Student: The target is a gammaproteobacterial RNA polymerase sigma-70 region 2 domain-containing protein.

Target sequence: MALSNVEVDALIVAMQSAGPNRKAAVAKLYLEFSAKIQLYLTIRGIKDSEAEDLMHEIFIALIRRSSSFTPCGKGRGWLWAVTRSMLTDKQRSTPKVALSEFDDNLAFSSADIDEARLKACIEGQMHQFTRTEPESTFALSLVMDDHLELSAVADILGRSYGATREFMRQCKIKLNRYIQDCLTS

Starting minibinder: MKKKKKKLSKKEREEALLFLEVVAEKYGIKFDPEDPEDKELIRAFETGNLREIIEAFPKRFLGP

All structures and binding outcomes here are computed estimates, not measurements.

Is L18E+E21R+Y27F harmful or helpful? Binder Leu18 touches target Arg22, Lys23, Val26 and Ile63, Glu21 pairs with target Lys23, and Tyr27 meets target Tyr30.

Tutor: Very harmful, the predictions say, so the start remains our reference. No reliable pose emerges, but Arg21 may repel its former partner.

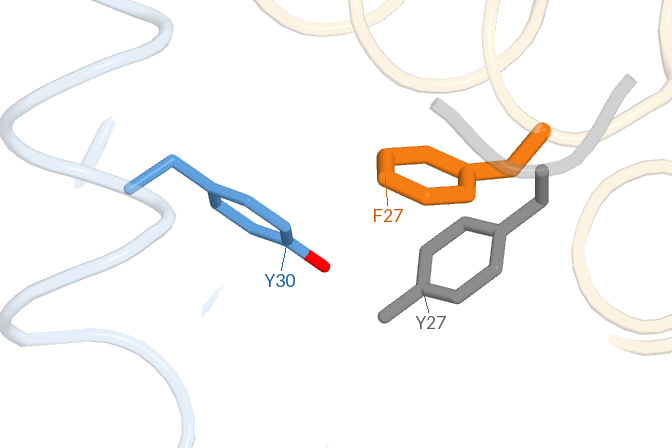
Y27F overlaid near target Tyr30, with old side chains gray, new ones orange and target residues blue. In every panel, a dashed line is a polar contact in that particular model; some don't hold up in repeat predictions, and the text doesn't count them.

Student: How would L18V+V23E+E25S change the interaction? Besides Leu18, it replaces Val23, against target Tyr30, and Glu25, salt-bridged to target Lys23.

Tutor: Predicted binding weakens sharply, with no trustworthy pose. Lost packing and a lost charge pair could both contribute.

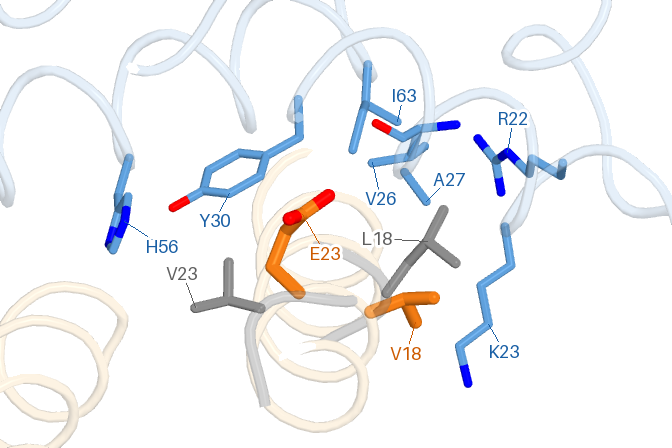
L18V and V23E overlaid near target Val26 and Tyr30.

Student: What does F19Y+R43E+L62G do to affinity? Phe19 contacts target Tyr30, His56, Phe59 and Ile60. Arg43 has no steady partner, and Leu62 grazes the target.

Tutor: Lowers it, in the model. The pose is uncertain, though glycine might loosen the binder's third helix.

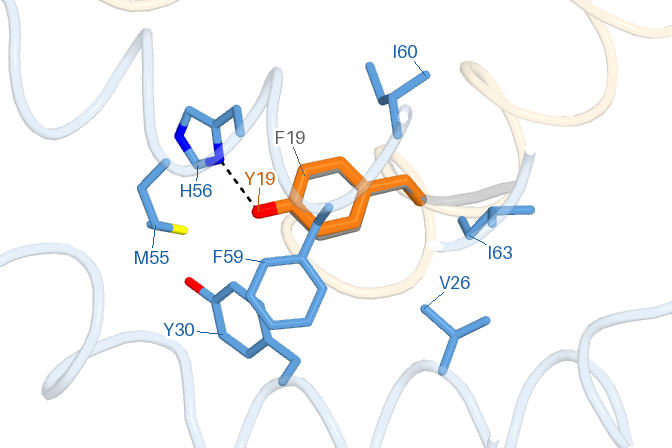
F19Y among target Tyr30, His56 and Phe59.

Student: Any penalty from L18M+L50F? Leu18 lies by target Val26, and Leu50 against target Ile60.

Tutor: Yes, a predicted penalty, without a dependable pose. Both stay hydrophobic, so shape may matter.

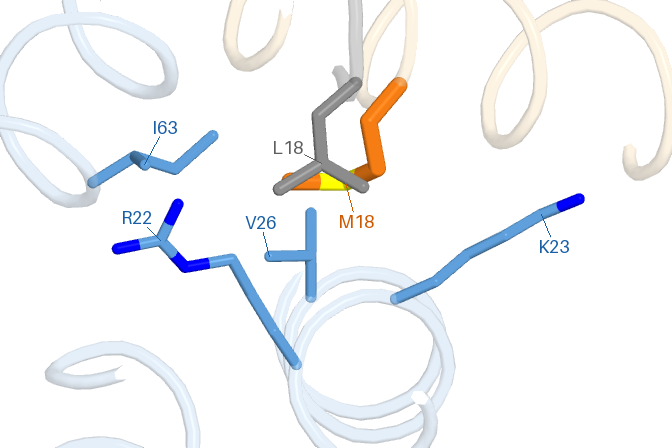
L18M near target Arg22, Val26 and Ile63.

Student: Does F19L+I54A+G63L do anything? Alongside Phe19, it changes Ile54, which touches target Asp53, His56, Glu57 and Ile60, and Gly63, which has no steady contact.

Tutor: Yes, it weakens modelled binding. Placement is unclear, but shrinking two central side chains may leave gaps.

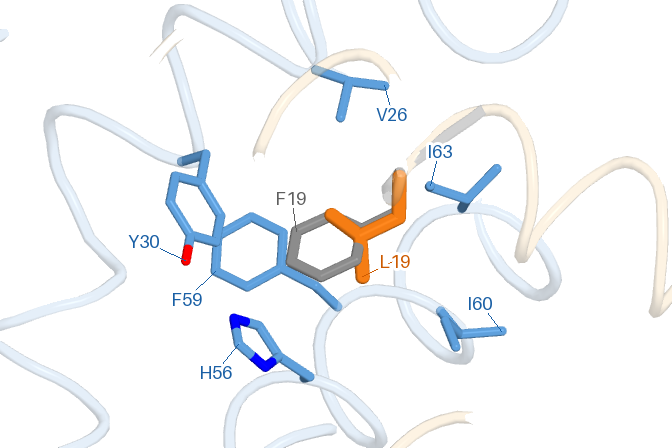
F19L near target Tyr30, Phe59 and Ile60.

Student: Is A16V+I54V+L62G likely to hurt? Ala16 and Ile54 both touch target Ile60, while Leu62 is peripheral.

Tutor: Yes, it likely hurts. With no settled pose, contacts cannot explain why.

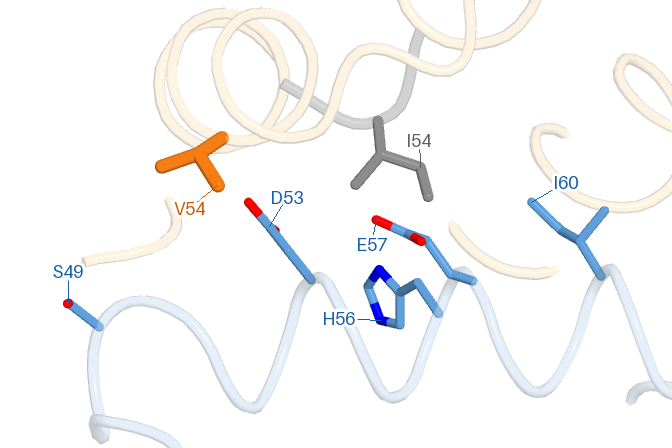
I54V overlaid near target His56 and Ile60.

Student: Is E15R+E25D+R51Y helpful or harmful? Glu15 rests on target Ile63 and Arg64, while Glu25 and Arg51 pair with target Lys23 and Glu57.

Tutor: Severely harmful, apparently, with no credible pose. Arg15 may repel Arg64, and tyrosine cannot form a salt bridge.

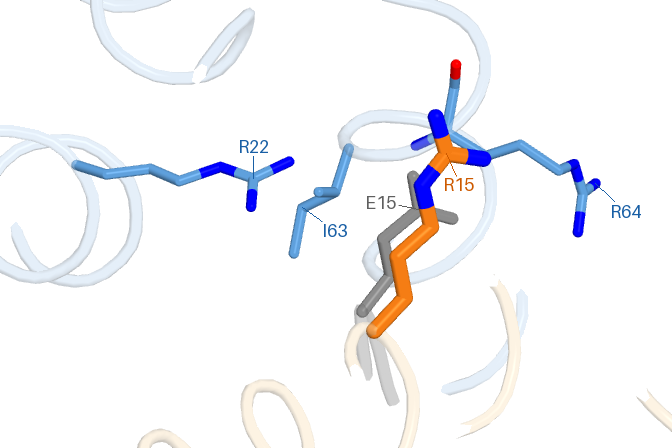
E15R overlaid near target Ile63 and Arg64.

Student: How would E15V+V23K+E25V change things? The old residues meet target Arg64, Tyr30 and Lys23, respectively.

Tutor: Expected binding falls steeply, and the pose is unresolved. Losing two acids and adding lysine probably suits this positively charged patch poorly.

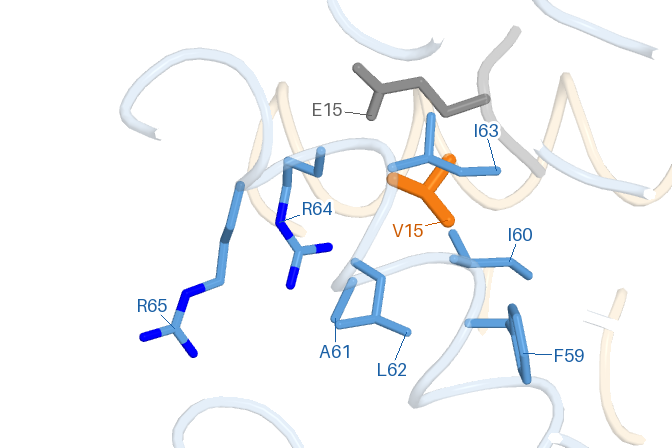
E15V overlaid near target Ile63 and Arg64.

Student: What does L18E+F19Y+E55K do to affinity? Leu18 touches target Arg22, Phe19 touches target His56, and Glu55 brushes target Asp53.

Tutor: Raises it greatly, by prediction, making this the reference. Glu18 forms a salt bridge with Arg22 and a hydrogen bond to the backbone of target Gly19. Tyr19 keeps its packing, adds target Val26 and hydrogen-bonds to His56. Lys55 still only brushes Asp53. Elsewhere, binder Tyr27 gains a hydrogen bond to target Tyr30, while Glu12 and Glu25 lose their salt bridges.

The new polar bonds plausibly help, but L18E and F19Y each appeared in a losing mutant, so their company matters.

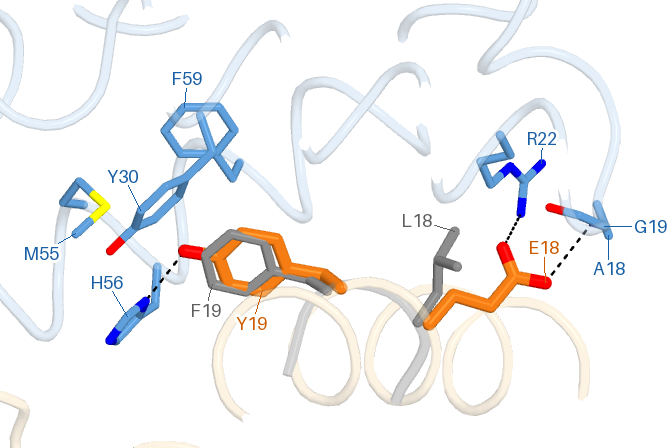
L18E and F19Y with target Gly19, Arg22 and His56.

Student: Any penalty from I54V+P58R? Ile54 now touches target Asp53, His56 and Glu57, and Pro58 has no steady partner.

Tutor: None; it's a predicted bonus, and our new reference. Val54 keeps those contacts. Arg58 lies against target Glu52 and Asp53, pairing with Asp53 as binder Lys59 lets go. Positive charge suits these acids, and removing proline may steady the helix, though neither swap is isolated.

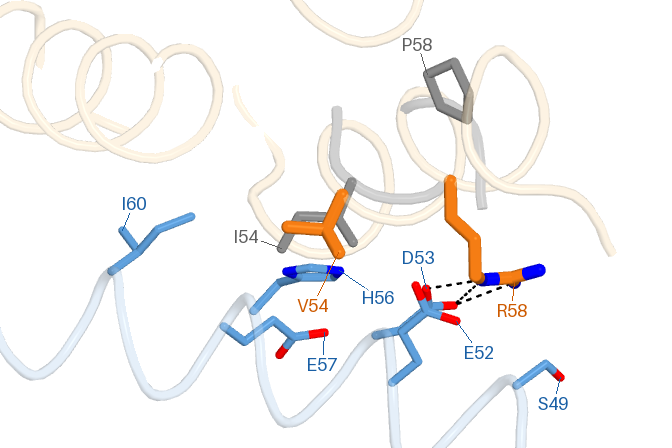
I54V and P58R near target Glu52, Asp53 and His56.

Student: Does E12I+E21G+R58D do anything? Glu12 touches target Arg64, while Glu21 and Arg58 pair with target Lys23 and Asp53.

Tutor: Yes, modelled binding drops heavily, leaving no reliable pose. Two salt bridges become impossible, and Asp58 would probably face other acids.

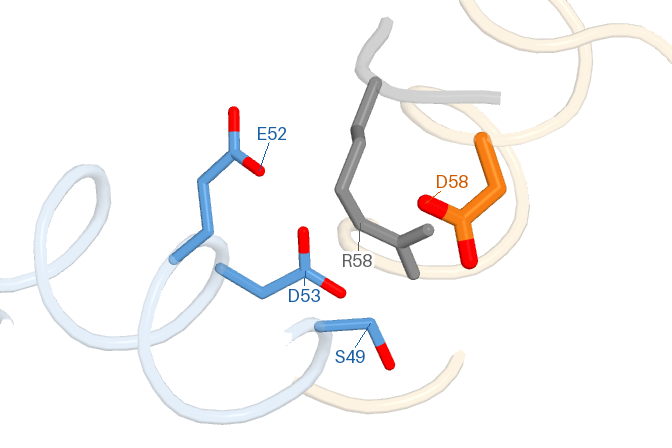
R58D overlaid near target Glu52 and Asp53.

Student: Is A16V+K55H+R58E likely to hurt? Ala16 touches target Ile60, Lys55 skims target Asp53, and Arg58 pairs with it.

Tutor: Yes, it likely hurts badly. Val16 still touches Ile60, His55 hydrogen-bonds to Asp53, and Glu58 to target His56. But Glu58 sits near target Glu52 and Asp53, so repulsion probably outweighs those bonds.

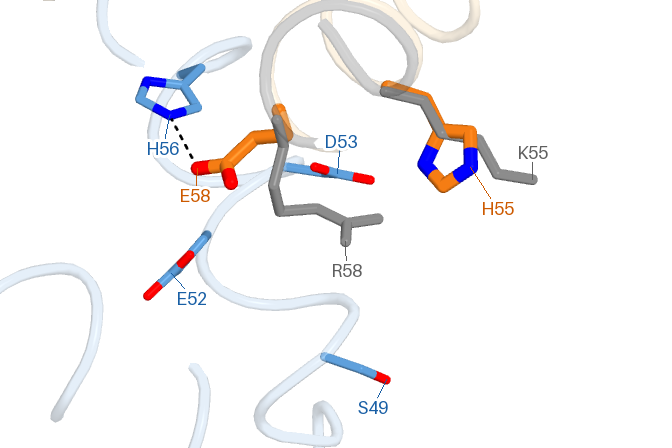
R58E and K55H near target Glu52, Asp53 and His56.

Student: Is E21K+Y27W+V54R harmful or helpful? Glu21 pairs with target Lys23, Tyr27 hydrogen-bonds to target Tyr30, and Val54 nestles against target His56.

Tutor: Very harmful, apparently, with no convincing pose. Lys21 may repel Lys23, and the larger residues may crowd the interface.

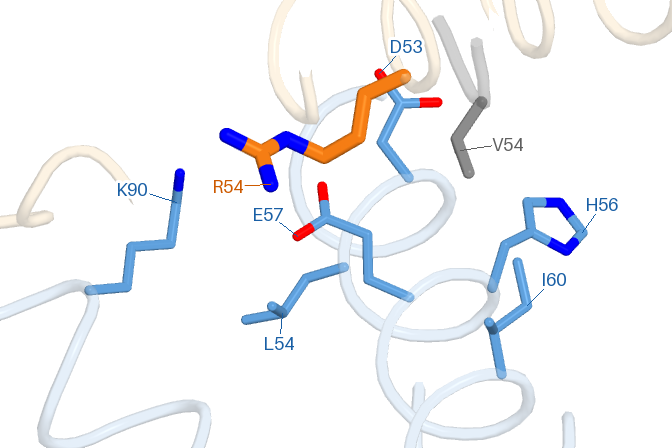
V54R overlaid near target Asp53, His56 and Glu57.

Student: How would Y27M+R58N change the interaction? Tyr27 bonds to target Tyr30, and Arg58 to target Asp53.

Tutor: It would weaken greatly, the model suggests. The pose is uncertain, but losing the hydroxyl and positive charge could be costly even without repulsion.

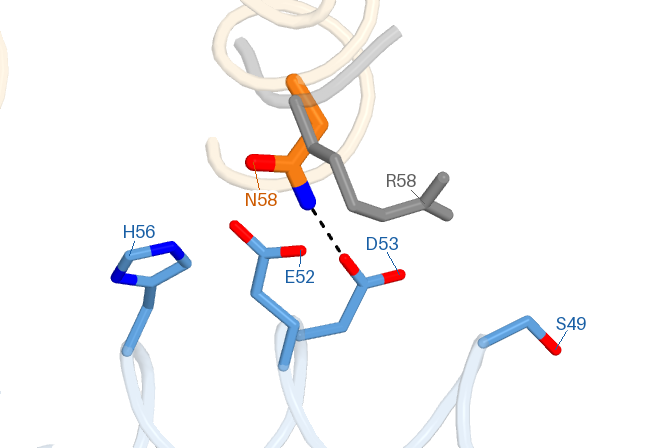
R58N near target Glu52 and Asp53.

Student: What does Y19I+K26I+L62K do to affinity? Tyr19 packs centrally and bonds to target His56, Lys26 touches target Tyr30, and Leu62 is marginal.

Tutor: Predicted affinity plunges, and no firm pose remains. Isoleucine at 19 lacks both ring and hydroxyl, a plausible cause.

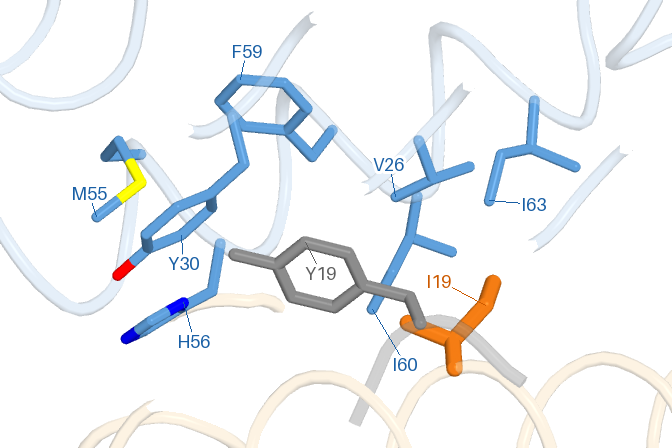
Y19I overlaid near target Tyr30, His56 and Phe59.

Student: Any penalty from E12R+E15D+R51Q? Glu12 and Glu15 touch target Arg64, and Arg51 pairs with target Glu57.

Tutor: Yes, a large computed penalty, with placement unresolved. Arg12 may repel Arg64, aspartate has less reach, and glutamine forfeits the salt bridge.

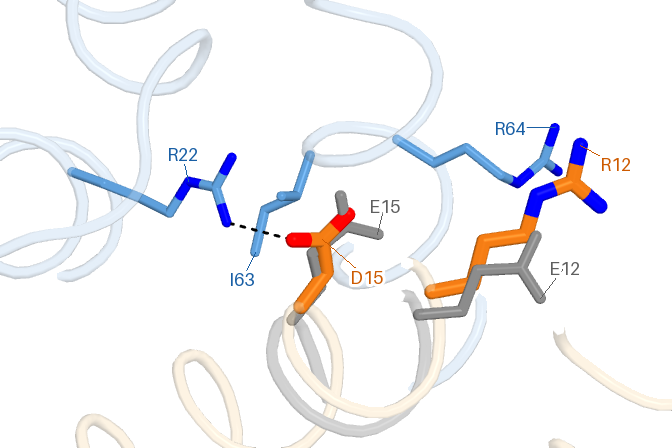
E15D and E12R near target Ile63 and Arg64.

Student: Does K2S+K6R+K26L do anything? Lys2 and Lys6 lack steady contacts, and Lys26 leans on target Tyr30.

Tutor: Yes, it strengthens predicted binding and becomes the reference. Leu26 touches target Ala27 as well as Tyr30, while Ser2 and Arg6 find no lasting partners. Better hydrophobic packing is the likeliest reason, though the swaps come together.

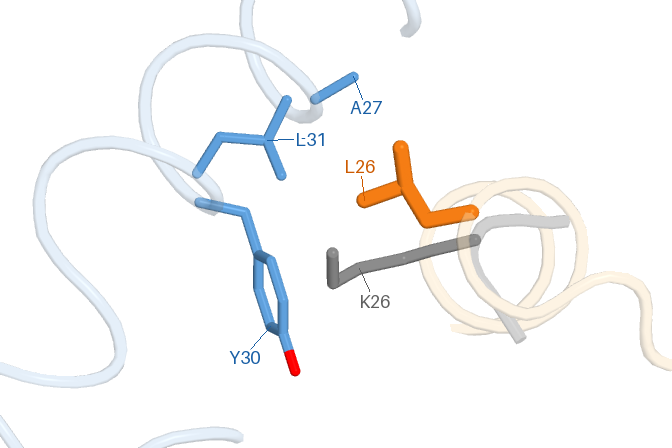
K26L with target Ala27, Tyr30 and Leu31.

Student: Is K3E+K4S+T47K likely to hurt? None of the old residues steadily touches the target.

Tutor: Yes, it likely hurts. The replacements make no steady contacts either. Binder Val54 gains target Glu57 and Arg58 loses target Ser49, which hardly explains the decline.

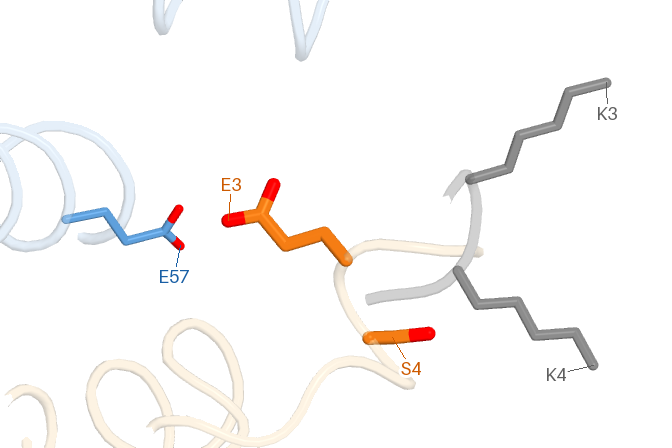
K3E and K4S, with the earlier binder overlaid on the new pose and target Glu57 drawn.

Student: Which design is best overall?

Tutor: The one carrying L18E+F19Y+E55K, I54V+P58R and K2S+K6R+K26L. It is predicted to bind far better than the start, with a confidently modelled interface.

Final sequence: MSKKKRKLSKKEREEALEYLEVVAELYGIKFDPEDPEDKELIRAFETGNLREIVKAFRKRFLGP

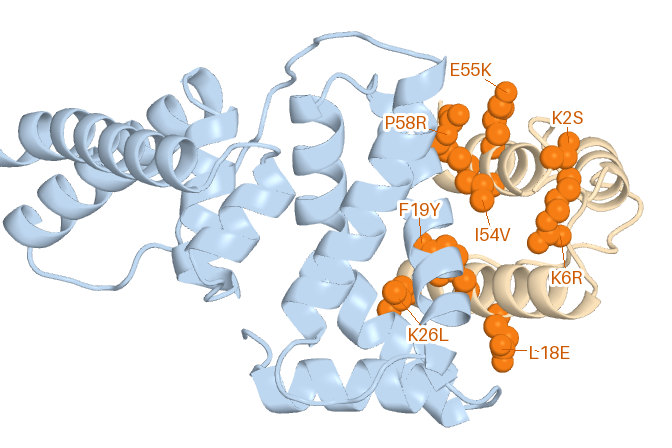
The final complex, with target pale blue, binder pale orange and changed side chains as orange spheres.

Student: What does this target want from a binder?

Tutor: The predictions favor a hydrophobic center with matched charges on either side. Binder Tyr19 supplies a ring against target Val26, Tyr30, Phe59 and Ile60, and a hydrogen bond to His56. Around it, compact nonpolar residues at binder positions 16, 22, 23, 26, 50 and 54 provide packing, and Tyr27 bonds to target Tyr30.

On the basic side, they favor glutamates at binder 15, 18 and 21, facing target Arg64, Arg22 and Lys23. On the acidic side, they favor arginines at binder 51 and 58, facing target Glu57 and Asp53.

They disfavor reversing those charges, losing the ring at 19, or putting charged residues at 23 or 54. Since every mutant combines swaps, each single-position preference remains an inference.